User: The target is the TIR-like domain-containing Thoeris protein ThsB, from Archaea: MCMRKIRLFISHAWDYNKQYYNLVRLLEERPYFDFYNHSVPKHDPLDARTVKELEERLRNQMGNCHVVLVIAGVYPTYRDWIKKEITMAKGYGKPIIGVRPRGQVRISQIVQDNADKIVGWTADSVVSAIREVLS

The starting minibinder is: SIAEEVERILKKLAGPEAQKEVEKVVEKLKGNPEMLKEIRDMLRKVENSPPGSEEAKNALGTALMTLPYLGIMSPEVMDNIRDNYLEMAAQ

In silico complex, binder last:
């Protein structure tokens, strides 16, 4: 039986830029978990000539994903971007998993209000949550 | 030129450690002239707004969030620009 790659939209936000790449790496290093990251491309950059076109391409990428991951900390600097991504995910009816950064005790209200699950910063917790929301 | 203006502002924001990486970002951005112009406009808004204002942070945030999706900015350069700007704005 062929299993399809899970299509993830892993949210990328200015407040958690380094954490975004660390989360992607954490999942890539997990054995027996195969996924396709549809947010910030490694090999196929989004082809957009304007910010508006970029947003439309991101909206299309979100629509094609199975699950949305967001970093569940507070967003003190540029929270408009995370609000936009959460709004897109809710509009498409996509499951949203919040992932708490290590050492972070506070969870942003928008993630708390909108996530279907909130888990800690481990590959096992994230992968388990992904499989649970897709079941 | 637009590219020279973007380079000047990004080099100022990125500080001395990221000068060569900014040059690479600008060179790649030249292949996307409409986006180059939008980035220039956003960086002008950063430069012309009070340091740390919501307007400046929104403009810089939009510019810096755009560049990784286009595949032209490393996370290290993005973090350096963010941290340097926030430090300058706090003075």
């Amino acid at each position: 039986m062929c299993m399809r790659k899970i299509r993830l939209f892993i949210s990328h936000a200015w407040d958690y830029n380094k954490q975004y790449y660390n989360l992607v790496r954490l999942l890539e290093e997990r054995p027996y978990f195969d996924f396709y990251n549809h947010s910030v491309p490694k090999h196929d950059p989004l082809d957009a000539r304007t910010v508006k076109e970029l947003e439309e391409r991101l909206r299309n990428q979100m629509g094609n994903c199975h699950v949305v991951l967001v970093i569940a900390g507070v967003y003190p600097t540029y929270r408009d971007w995370i609000k936009k991504e959460i709004t897109m995910a809710k509009g498409y009816g996509k499951p949203i998993i919040g992932v708490r950064p290590r050492g972070q005790v506070r969870i942003s209200q928008i993630v708390q209000d909108n996530a279907d699950k909130i888990v800690g910063w481990t590959a096992d917790s994230v992968v388990s949550a992904i499989r649970e929301v897709l079941s | 030129s637009i590219a020279e203006e973007v380079e000047r502002i990004l080099k100022k924001l990125a500080g001395p450690e990221a000068q060569k990486e900014v040059e690479k970002v600008v060179e790649k951005l030249k292949g996307n002239p409409e986006m180059l112009k939008e980035i220039r406009d956003m960086l002008r808004k950063v430069e012309n707004s009070p340091p740390g204002s919501e307007e400046a942070k929104n403009a810089l945030g939009t510019a810096l969030m755009t560049l990784p999706y286009l595949g032209i900015m490393s996370p290290e350069v993005m973090d350096n620009i963010r941290d340097n700007y926030l430090e300058m704005a706090a003075q």

Where do they meet?

Reply: Binder helix 4 sets Met65 among the target's His12, Ala13, Trp14, Tyr78 and Trp81, and Tyr69 against a neighbouring hydrophobic patch. Helix 3 follows target residues 49 to 51. All structures and binding effects here are computed predictions, not measurements. Each variant is compared with the parent, the best binder so far, and its mutations carry forward only if it scores higher.

User: What about tyrosine in place of Asn58 and isoleucine in place of Leu70?

Reply: Predicted binding is greatly reduced. In the parent, Asn58 grazes target Asp80 and Leu70 rests on target Ala48. The variant has no reliable pose, so contacts cannot explain the loss.

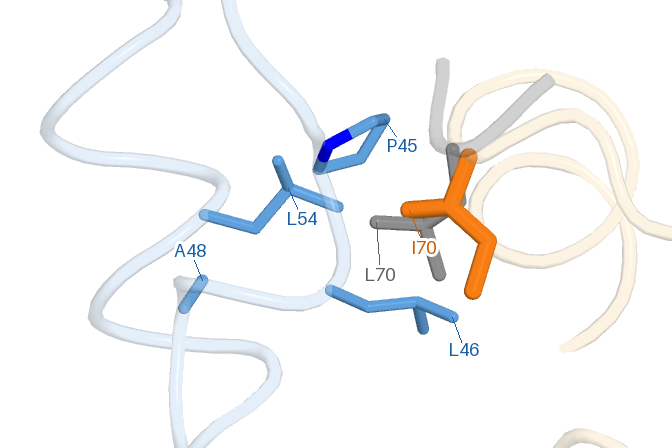
Isoleucine (orange) in place of Leu70 (gray), with target Leu46, Ala48 and Leu54 (blue). Dashes in these pictures mark polar contacts in a single prediction; the description keeps to bonds found in a majority of the models.

User: Leucine in place of Asn58, with tryptophan in place of Gly61?

Reply: This underperforms in silico. Both positions had little contact; now both meet target Tyr78, and the tryptophan also reaches target residues including Trp14 and Trp81. The binder shifts, perhaps to accommodate the ring, and its Met35 no longer lies against target Arg49.

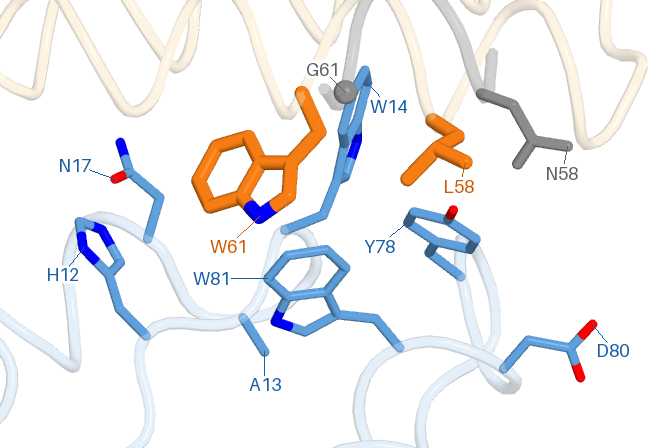
Tryptophan in place of Gly61 and leucine in place of Asn58, with target Trp14, Tyr78 and Trp81.

User: Phenylalanine in place of Met65 and serine in place of Thr66?

Reply: The modelled interface deteriorates. Phenylalanine loses methionine's contacts with target Ala13 and Trp14, while serine, lacking threonine's methyl group, only brushes target Leu54. Either loss could matter.

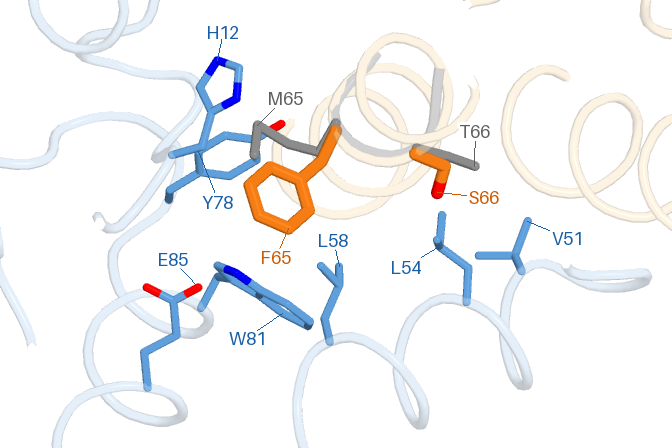
Phenylalanine in place of Met65 and serine in place of Thr66, with target Leu54, Tyr78 and Trp81.

User: And tyrosine in place of both Met35 and Arg82?

Reply: It scores far below the parent. Met35 lay along target residues 49 to 51, and Arg82 hydrogen-bonded to the backbone of target Trp14. Without a dependable pose, the cause stays open.

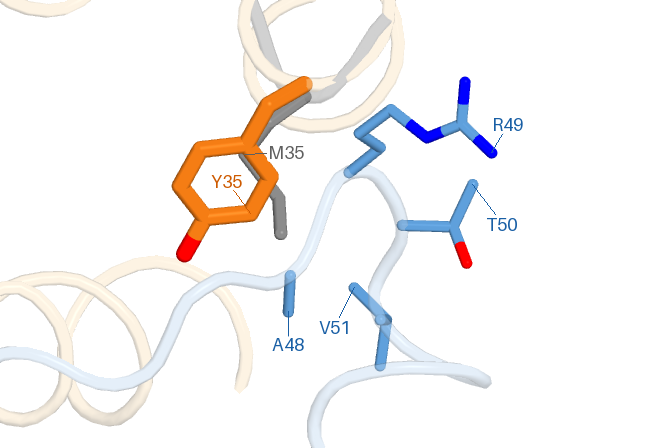
Tyrosine in place of Met35, overlaid on the parent's pose, with target Arg49, Thr50 and Val51.

User: Alanine in place of Leu60 and phenylalanine in place of Tyr69?

Reply: This is much less likely to bind, by the model, and cannot be placed confidently. Tyr69 nestled among target residues including Val40, Leu58 and Trp81, whereas Leu60 had no consistent target contact. The tyrosine's hydroxyl may matter, or the leucine may support the binder's fold.

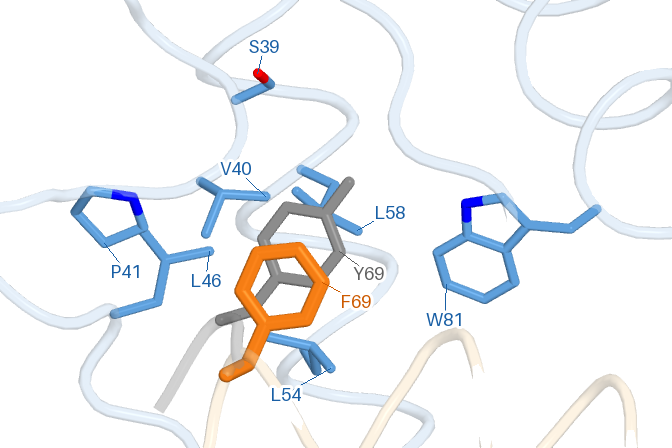
Phenylalanine in place of Tyr69, overlaid on the parent's pose, with target Val40, Leu58 and Trp81.

User: What about alanine in place of Gly15 and isoleucine in place of Met65?

Reply: The variant outperforms in silico and becomes the parent. Isoleucine keeps target Trp14, Tyr78 and Trp81 but gives up His12 and Ala13, while binder Tyr69 gains target Trp14 and binder Arg82 gains target Tyr78. Ala15, in a binder loop, makes no lasting target contact, though it could contribute indirectly.

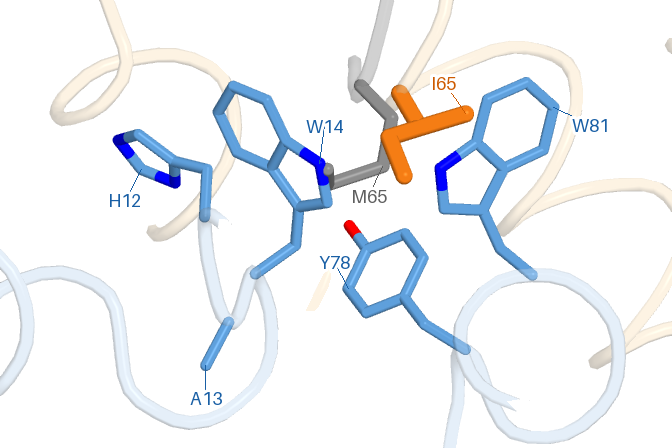
Isoleucine in place of Met65, with target Trp14, Tyr78 and Trp81.

User: Lysine in place of Met42 and glutamate in place of Tyr69?

Reply: Predicted binding is sharply reduced, and no reliable pose emerges. Met42 only skimmed target Val51, but Tyr69 covered the hydrophobic patch and hydrogen-bonded to target Glu85. A carboxylate probably suits neither the nonpolar surface nor that acidic neighbour.

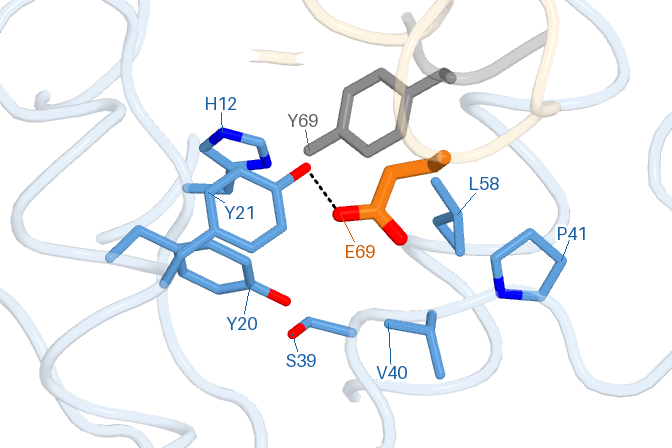
Glutamate in place of Tyr69, with target Val40, Pro41 and Leu58.

User: Tyrosine in place of both Met35 and Ile65?

Reply: That scores below the parent. Tyr35 retains methionine's contacts, and Tyr65 adds a hydrogen bond to the backbone of target His12. However, binder Tyr69 loses target Trp14 and Trp81, suggesting that a ring at 65 crowds it.

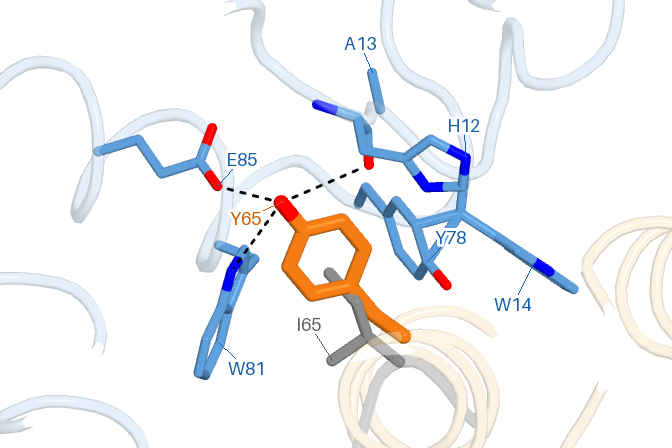
Tyrosine in place of Ile65, with target His12, Trp14 and Trp81.

User: Glutamine in place of Asn58, with leucine in place of Pro68?

Reply: The modelled interface improves, making this the parent. Asn58 hydrogen-bonded only to target Asp80; glutamine, one carbon longer, reaches the backbone of target Pro76, Thr77, Arg79 and Asp80. Position 68 trades target Trp14 for His12, and removing proline may also steady helix 4. Either mutation could be responsible.

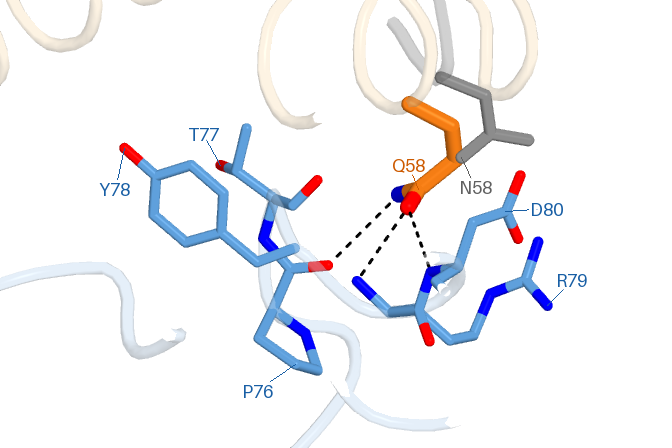
Glutamine in place of Asn58, with target Pro76, Thr77, Arg79 and Asp80.

User: Tryptophan in place of Tyr69 and tyrosine in place of Arg82?

Reply: It underperforms badly in silico. Tryptophan stays on the hydrophobic patch but loses target Val40 and the hydrogen bonds to target Leu46 and Glu85. Position 82 moves from target Thr77 and Tyr78 to Trp14. Binder Gln58 also loses hydrogen bonds, so the new rings may unsettle the wider fit.

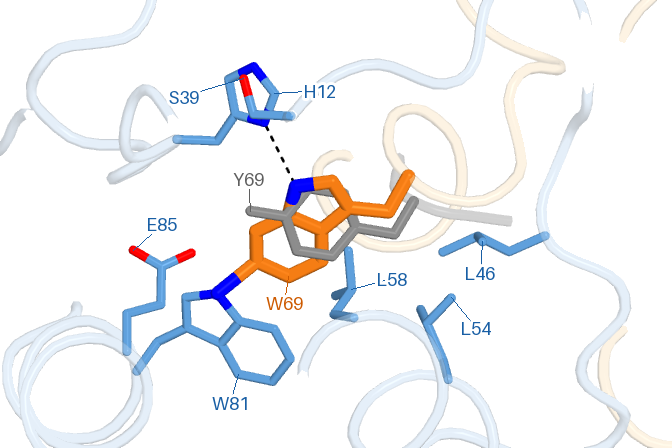
Tryptophan in place of Tyr69, with target Leu46, Trp81 and Glu85.

User: How about methionine in place of Asn32 and lysine in place of Glu54?

Reply: Binding is less likely, by the model. Methionine's side chain cannot reproduce the hydrogen bond to target Ala48's backbone. Lysine removes a salt bridge with target Arg79, which may now repel it, and binder Gln58 loses hydrogen bonds nearby.

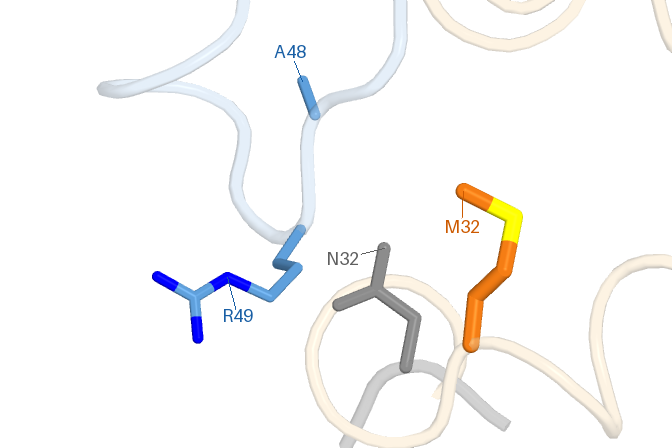
Methionine in place of Asn32, with target Ala48 and Arg49.

User: Leucine in place of Glu34 and methionine in place of Ile65?

Reply: Predicted binding is improved, and both carry forward. Leucine touches target Thr50 as glutamate did, while flexible methionine regains target His12 and Ala13. Since the opposite swap at 65 also accompanied a gain, neither side chain is established as superior there.

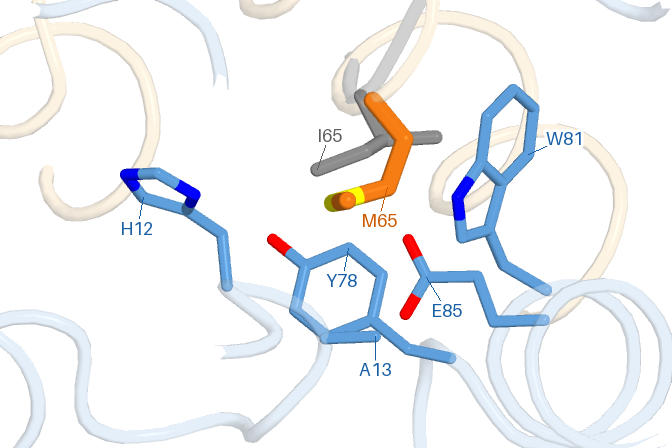
Methionine in place of Ile65, with target His12, Ala13, Tyr78 and Trp81.

User: Aspartate in place of Glu54 and lysine in place of Thr62?

Reply: The modelled interface deteriorates markedly. Aspartate preserves the salt bridge with target Arg79, but position 62 leaves target Trp81 for Tyr78, and binder Gln58 loses its bond to target Pro76. A long, charged lysine may fit poorly beside these rings, though the shorter acid could also contribute.

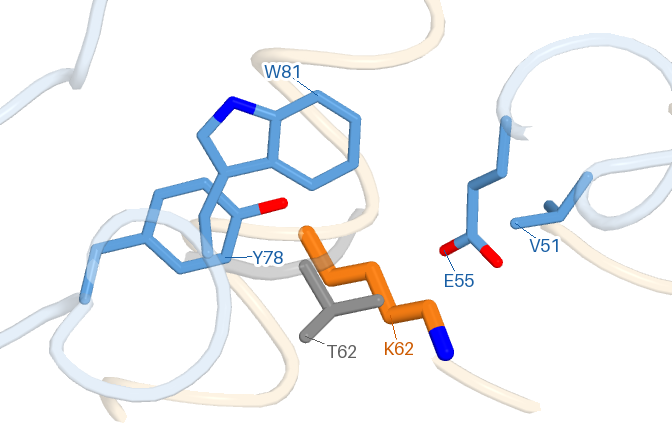
Lysine in place of Thr62, with target Val51, Tyr78 and Trp81.

User: Tryptophan in place of Leu68, with alanine in place of Pro75?

Reply: This variant scores below the parent. Tryptophan adds target Tyr20 to leucine's contacts with target His12 and Pro41, while alanine keeps target Tyr21 but loses Asn17. Binder Tyr69 also stops leaning on target Leu46, possibly displaced by its bulkier neighbour.

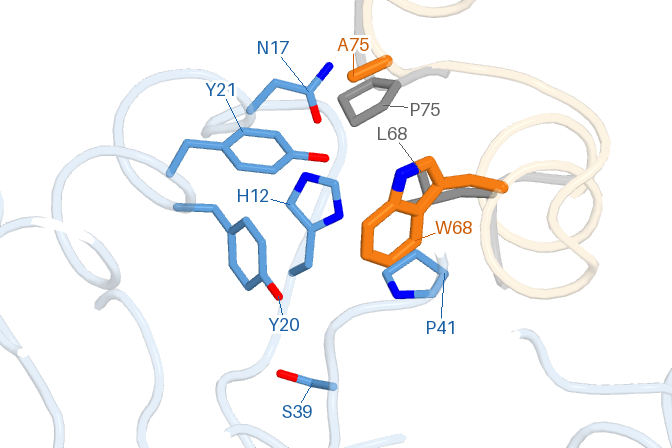
Tryptophan in place of Leu68 and alanine in place of Pro75, with target His12, Asn17, Tyr20 and Tyr21.

User: Histidine in place of Gln58 and methionine in place of Thr66?

Reply: Predicted binding is reduced. Histidine hydrogen-bonds to target Thr77 and Arg79 but does not reproduce glutamine's backbone network. Methionine spreads from target Leu54 onto Val51 and Trp81, while binder Glu38 loses its hydrogen bond to target Val51, perhaps through crowding.

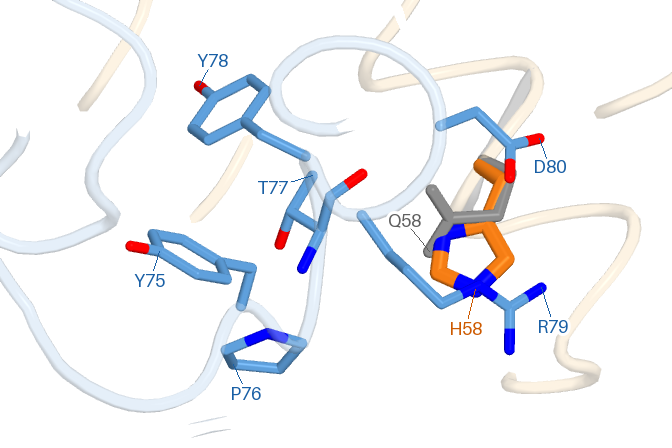
Histidine in place of Gln58, with target Thr77, Arg79 and Asp80.

User: Proline in place of Glu38 and glutamate in place of Gln58?

Reply: In silico, this underperforms by a wide margin. Glutamate cannot donate glutamine's hydrogen bonds and brings negative charge beside target Asp80. Proline loses the bond to target Val51 and may distort helix 3, where Met35 loses its backbone bond to target Arg49.

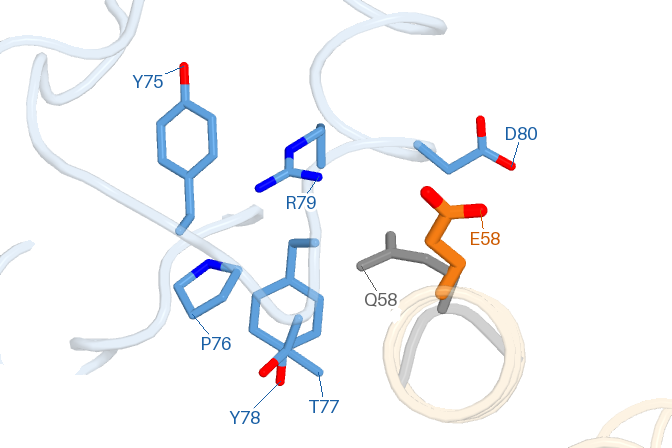
Glutamate in place of Gln58, with target Pro76, Arg79 and Asp80.

User: Which design is best overall?

Reply: It has alanine in place of Gly15, leucine in place of both Glu34 and Pro68, and glutamine in place of Asn58. With a confidently predicted interface, it scores far above the start: SIAEEVERILKKLAAPEAQKEVEKVVEKLKGNPLMLKEIRDMLRKVENSPPGSEEAKQALGTALMTLLYLGIMSPEVMDNIRDNYLEMAAQ

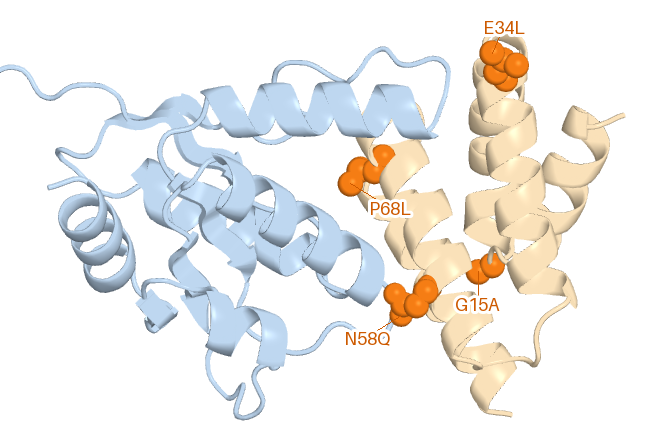
The final complex, with the target pale blue, the binder pale orange and side chains that differ from the start as orange spheres.

User: What does this target want from a binder?

Reply: The mutations come in pairs, so individual preferences are inferences. The predictions favor tyrosine at binder position 69, covering the hydrophobic patch and bonding to target Glu85, and methionine or isoleucine at 65, against target Tyr78 and Trp81. Around these, they favor compact threonines at 62 and 66 and leucine at 68.

At the polar edge, they favor glutamine at 58 for the target's backbone and an acid at 54 for target Arg79. Binder Asn32, Met35 and Glu38 hold the backbone of target residues 48 to 51, with binder Leu34 alongside, while Pro75 and Arg82 extend the interface along helix 5.

The predictions argue against replacing binder Tyr69, adding aromatic bulk at 35, 61, 65, 68 or 82, burying lysine at 62, putting proline at 38, or placing like charges beside target Arg79 and Asp80.